Nanobody variants against an anti-sigma factor antagonist

The target is the anti-sigma B factor antagonist/stage II sporulation protein AA from Lachnospiraceae.

Target sequence: MVITKSLNGTEETFKVEGRLDTLAAPALLDELEQMDDHVDSVVFDFSELEYISSMGLRALVIASKKVNGALVIKNVSPRIMSILSTTGLDNTIRIE

Starting nanobody, numbered sequentially: QVQLVESGGGLAQAGGSLRLSCAASGRTFGLYSMAWFRQPPGKEREFVAAGQWSRGNTYYADSVKGRFTISRDNAKNTVYLQMNSLKPEDTAVYYCAAAAPPPGGSIDEEVYWGQGTQVTVSS

In silico complex, binder last:
């Protein structure tokens, strides 16, 4: 898994590439814990995300809570969208 | 079933180096990633480093970046952690982990853990 971060004002974008699997989820959580206190919204760019595990989905929920729901997931592939829909996260997290 | 056996732990001086090994055996096909975690005394287990073999990428906790290197020997089903510039705060039990999804593409991955190997860094 590769994580590329960019900060624009108070919005931080995380581009996540490869597999956000059970062993990779802690790396993303560590990046979220290190976010600047001024960050008030998060964007996940999933344009190159190939797989997400249940632990990866938990990391998305934690991220959403950390910014009080000010989180959007962008560029979701049909496979990843199917996972989000089946688990119900598409009802609680904004997907564009 | 996958069994993981760590080795290479021990006592090191601050500034020194150690190399940990994790040998995987059993049903090792389809292992997509392997990782190192550590549990410092009196603290929760924390992430150290991981490699995902489908893209050949590696990633590290900030506390070890530039000092630790994860690598794999595919021929021996073994992952390594080269630990350089060791600090007393690197003292922990180091655990190897491997993950594989169950057949059928479920998101509920099965994670296998080794027994742990003690690393102690003294000043």
């Amino acid at each position: 898994m590769v994580i590329t971060k960019s900060l624009n004002g108070t919005e931080e974008t995380f581009k996540v590439e490869g597999r956000l699997d059970t062993l990779a989820a802690p790396a993303l959580l560590d990046e979220l814990e290190q976010m600047d206190d001024h960050v008030d919204s998060v964007v996940f760019d999933f344009s190159e995300l190939e797989y997400i595990s249940s632990m990866g989905l938990r990391a998305l929920v934690i991220a959403s809570k950390k910014v009080n729901g000010a989180l959007v997931i962008k560029n979701v592939s049909p496979r990843i969208m199917s996972i989000l829909s089946t688990t119900g996260l598409d009802n609680t997290i904004r997907i564009e | 079933q996958v069994q993981l056996v760590e080795s290479g732990g021990g006592l090191a001086q601050a500034g020194g180096s150690l190399r940990l090994s994790c040998a995987a055996s059993g049903r090792t096909f389809g292992l997509y990633s392997m990782a190192w975690f550590r549990q410092p005394p009196g603290k929760e287990r924390e992430f150290v480093a991981a490699g995902q073999w489908s893209r050949g990428n590696t990633y590290y906790a900030d506390s070890v970046k530039g000092r630790f290197t994860i690598s794999r020997d595919n021929a021996k089903n073994t992952v390594y952690l080269q630990m350089n510039s060791l600090k007393p705060e690197d003292t922990a039990v180091y655990y190897c982990a491997a993950a594989a999804p169950p057949p059928g593409g479920s998101i509920d991955e099965e994670v296998y853990w080794g027994q742990g190997t003690q690393v102690t860094v003294s000043s």

All structures and binding changes here are computed predictions, not laboratory observations.

1. Does changing the binder's Y to L at position 32, A to G at 97, S to V at 106 and I to V at 107 give a stronger partner? No, a predicted equivalent, so the starting sequence remains the working design. L32 still rests against target R19, and the CDR3 valines keep backbone hydrogen bonds to target Y51 and S54. Such bonds need no particular side chain, which may explain the tolerance.

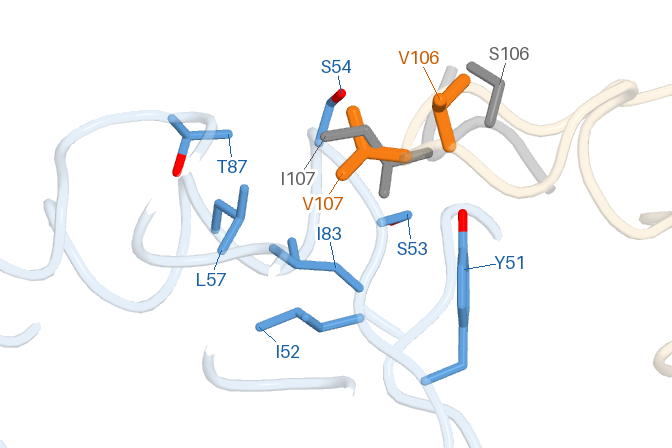
Binder edits S to V at 106 and I to V at 107 near target Y51, S53, S54 and I83, with old side chains gray, new ones orange and target residues blue. Throughout, dashed lines are the polar contacts of just the one model drawn; the text counts only contacts that most of the models share.

2. Would S to M at position 33 leave binding unaffected? No, predicted binding drops sharply, and no reliable complex emerges. In CDR1, S33 hydrogen-bonds to target D21 and lies against L23. Methionine cannot replace that hydroxyl and is probably too large.

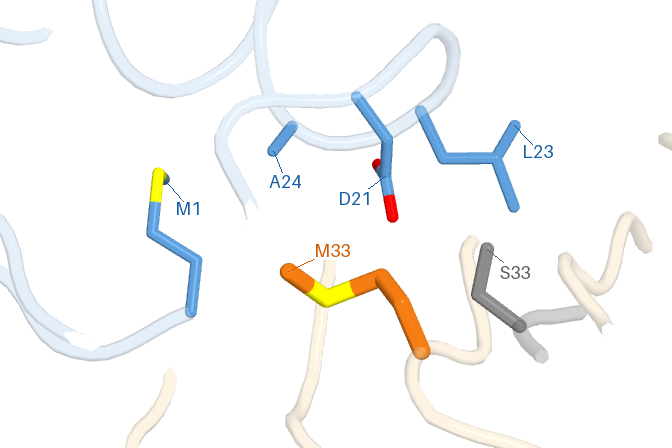
S to M at position 33, with target D21 and L23.

3. Does Y to F at position 59 raise, lower or preserve binding? It raises predicted binding and is carried forward. This CDR2 ring loses its contact and backbone hydrogen bond with target A24 but stays against M1 and A27. These nonpolar neighbors may suit a ring without a hydroxyl.

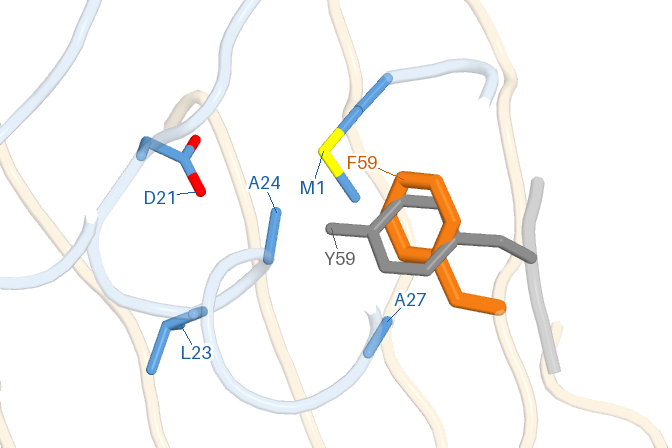
Y to F at position 59, with target M1, A24 and A27.

4. Does E to D at position 109 hurt or help? Neither, in the prediction, and it is not kept. The shorter CDR3 acid loses a salt bridge to target R19, retains hydrogen bonds to T22 and adds a backbone bond to Y51. The changes may offset each other.

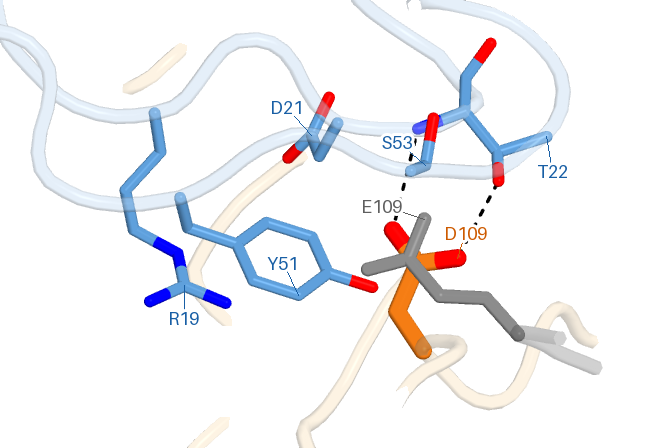
E to D at position 109, with target R19, T22 and Y51.

5. Does S to N at binder position 54 make a stronger partner than the working design? Yes, a stronger one is predicted, and N54 stays. The CDR2 serine has no consistent contact, and asparagine only grazes target R19, so the contacts do not explain the gain.

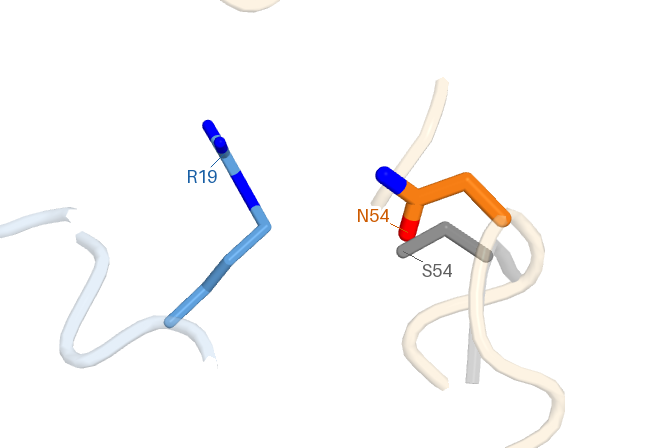
S to N at binder position 54, with target R19.

6. Is it true that A to R at position 98 makes no difference? No, modelled binding falls, so alanine remains. Both residues merely brush target L23, and neighboring binder A97 loses its contact with that leucine. A long, charged side chain may disturb the base of CDR3.

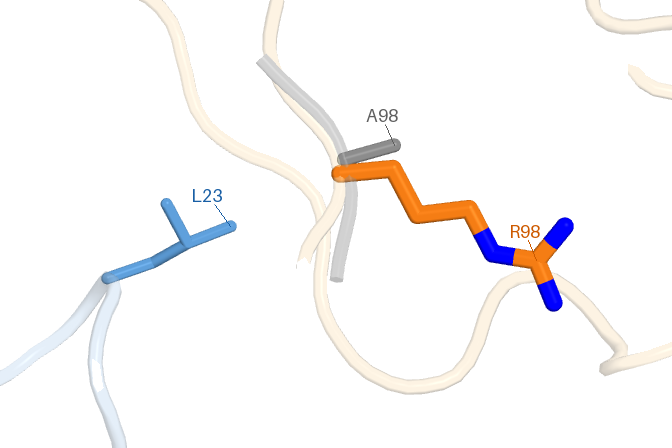
A to R at position 98, with target L23.

7. Do A to S at position 99 and E to D at 109 together raise, lower or preserve binding? They raise predicted binding, and both join the working design. S99 keeps alanine's contact with target L23 and adds a hydrogen bond to D21, while D109 still holds T22. Since D109 alone changed little earlier, the new hydroxyl is the likelier cause.

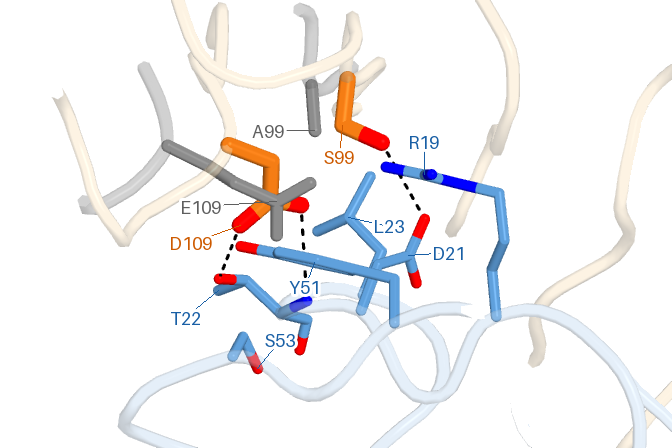
A to S at position 99 and E to D at 109, with target D21, T22 and L23.

8. Does F to Y at position 59 hurt or help? It hurts predicted binding, so F59 stays. Tyrosine adds a hydrogen bond to the backbone of target M1 and reaches I3, but that bond may not repay the cost of taking its hydroxyl out of water.

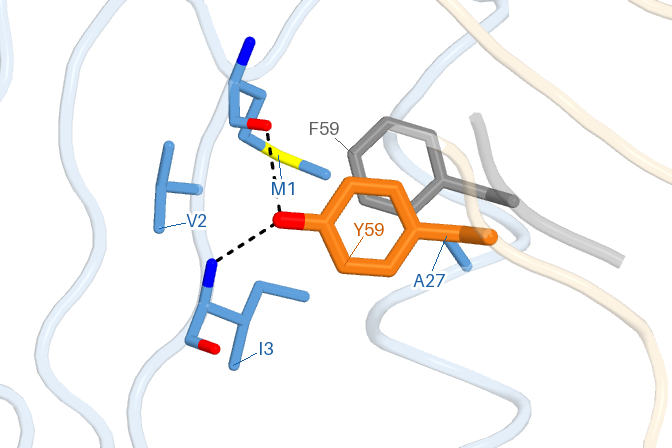
F to Y at position 59, with target M1, I3 and A27.

9. Does S to G at position 99 give the target a stronger partner? No, a weaker one is predicted, and serine is retained. Glycine loses the hydrogen bond to target D21 and most of the contact with L23, supporting the idea that serine's side chain matters.

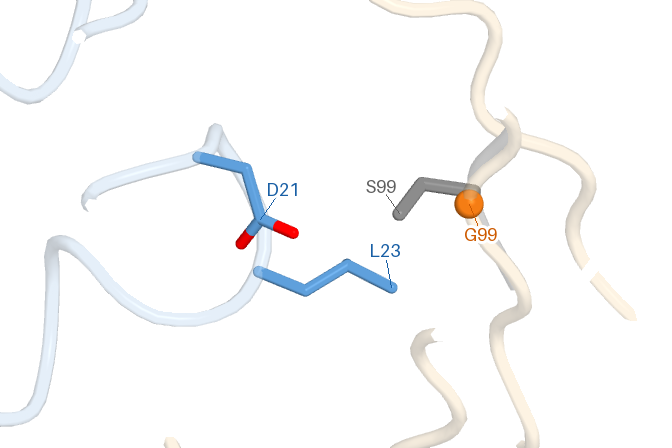
S to G at position 99, with target D21 and L23.

10. Would N to L at position 57 leave binding unaffected? Yes, essentially, according to the prediction, and it is set aside. This CDR2 position swaps a hydrogen bond to the backbone of target M1 for packing against M1, V2 and E17, apparently an even trade.

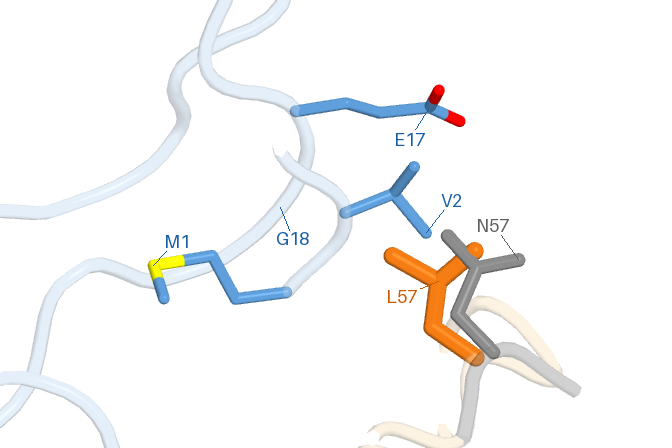
N to L at position 57, with target M1, V2 and E17 and the old binder overlaid on the new pose.

11. Do Y to D at position 32, N to L at 57, F to Y at 59 and D to E at 108 raise, lower or preserve binding? They raise predicted binding, and all four are adopted. D32 replaces packing against target R19 with a salt bridge. L57 covers target M1, V2 and E17, while Y59 leaves M1 for V2 and I3 and hydrogen-bonds to E31. E108 keeps a hydrogen bond to target S54. The charge pair is a plausible contributor, and L57 may give tyrosine a better setting, but no edit can be credited alone.

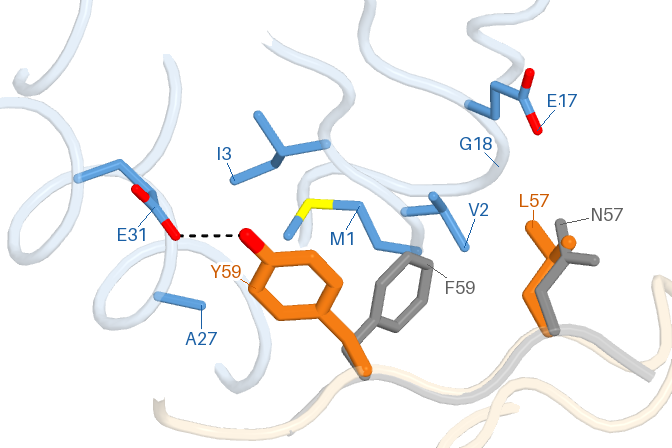
N to L at position 57 and F to Y at 59, with target M1, V2, I3, E17 and E31 and the old binder overlaid on the new pose.

12. Does Q to R at position 52 hurt or help? It hurts predicted binding badly and is dropped. In CDR2, Q52 hydrogen-bonds to the backbone of target M1 and R19. Arginine gives up both bonds for a salt bridge to E50, an acid that binder R55 already engages. The backbone bonds seem worth more.

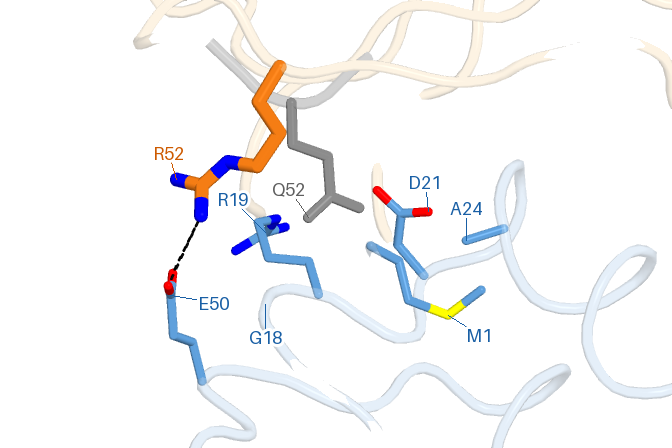
Q to R at position 52, with target M1, R19 and E50.

13. Do D to Y at position 32, L to S at 57, G to D at 105 and D to E at 109 yield a stronger partner? No, the predicted partner is far weaker, and none is kept. D105 and E109 form salt bridges with target R79 and R19, respectively, but Y32 loses its hold on R19, and S57 trades leucine's packing for a backbone bond to M1. Those losses, or a loop stiffened by removing glycine, could be responsible.

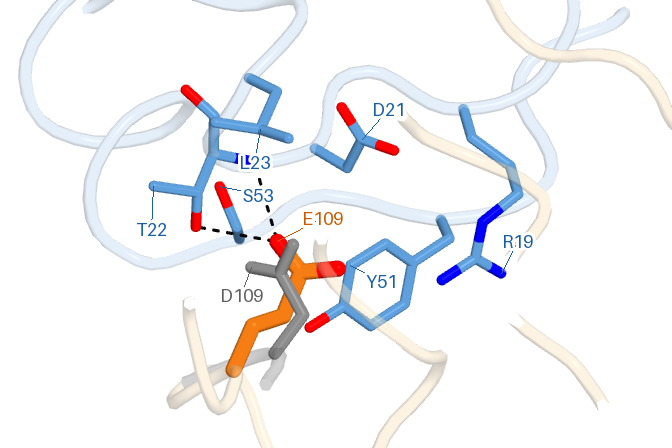
D to E at position 109, with target R19, D21, T22 and Y51.

14. Is binding unaffected by S to F at position 33, R to K at 55, L to F at 57 and A to D at 98? No, computed binding falls steeply, and the variant is discarded. F33 loses the hydrogen bond to target D21, K55 pairs with E17 instead of E48 and E50, F57 holds only V2, and D98 just skims L23. Binder D32's salt bridge and Q52's backbone bonds also disappear. Bulk at 33 is a suspect, though not isolated here.

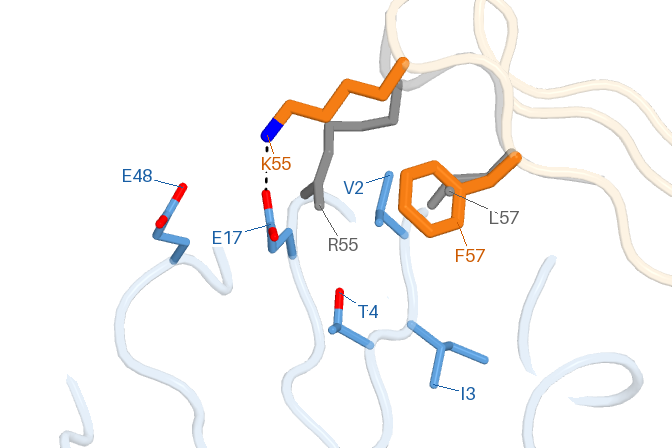
R to K at position 55 and L to F at 57, with target V2, E17 and E48 and the old binder overlaid on the new pose.

15. Do D to N at position 32, S to M at 33, S to T at 99 and V to Y at 111 raise, lower or preserve binding? They greatly lower predicted binding, leaving no dependable pose, and are rejected. The original residues engage target R19, D21, T22 and L23. M33 had a similar effect alone, so this says little about the other edits.

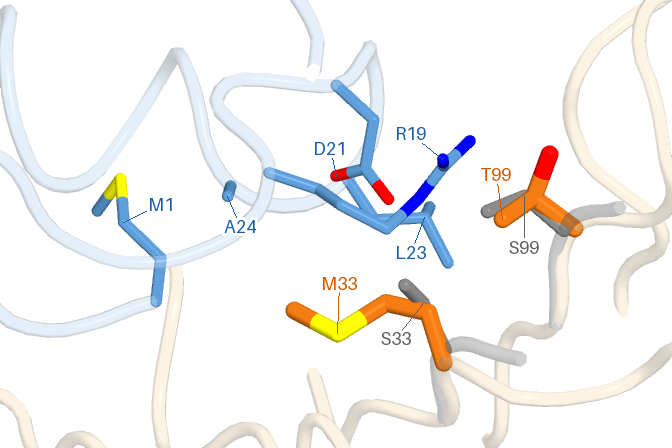
S to M at position 33 and S to T at 99, with target D21 and L23 and the variant overlaid on the earlier pose.

16. Does E to D at position 108 hurt or help? Neither, as modelled, so E108 stays. Both acids hydrogen-bond to target S54, suggesting that either length serves.

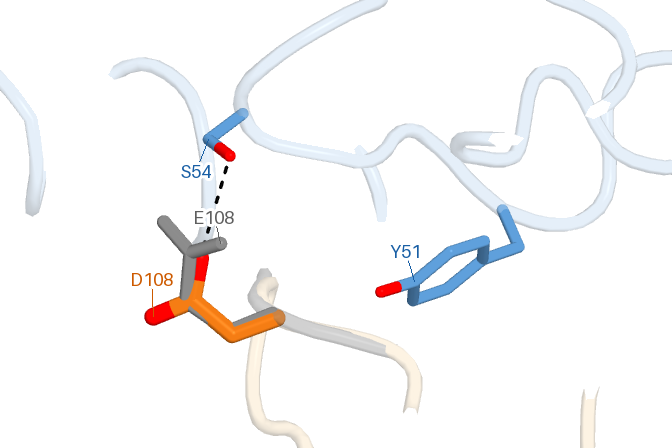
E to D at position 108, with target Y51 and S54.

The best design is variant 11, predicted to bind far better than the start, with a confidently modelled interface. It carries D32, N54, L57, S99, E108 and D109, with position 59 back to tyrosine.

Final sequence: QVQLVESGGGLAQAGGSLRLSCAASGRTFGLDSMAWFRQPPGKEREFVAAGQWNRGLTYYADSVKGRFTISRDNAKNTVYLQMNSLKPEDTAVYYCAASAPPPGGSIEDEVYWGQGTQVTVSS

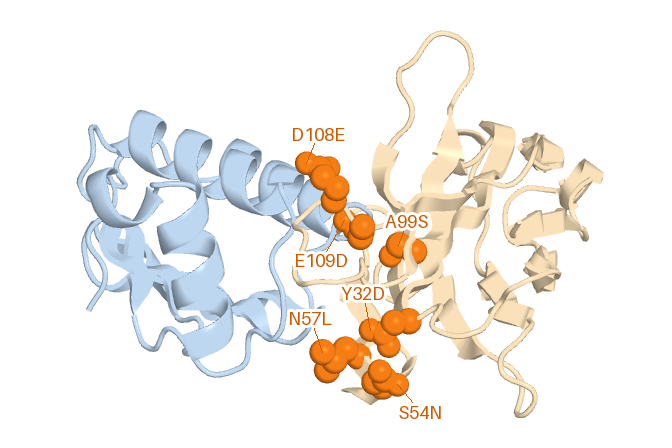
The whole final complex, with the target pale blue, the binder pale orange and side chains that differ from the start as orange spheres.

The predictions favor small hydroxyl side chains at binder positions 33 and 99 to meet target D21, and glutamine at 52 for the backbone of target M1 and R19. The best model also sets an acid at 32 against target R19 and arginine at 55 against E48 and E50, although neither was tested alone. Binder A35, F37, A97, V111 and W113 surround target L23, while L57 and an aromatic ring at 59 cover the target's N-terminus. Phenylalanine is favored at 59 alongside N57, and tyrosine appears workable alongside L57. In CDR3, the backbone at 106 and 107 grips target Y51 and S54, and either acid serves at 108 and 109.

The predictions argue against bulk at binder position 33, arginine at 52 or 98, and glycine at 99. They also caution against giving up established hydrogen bonds or packing just to gain a salt bridge.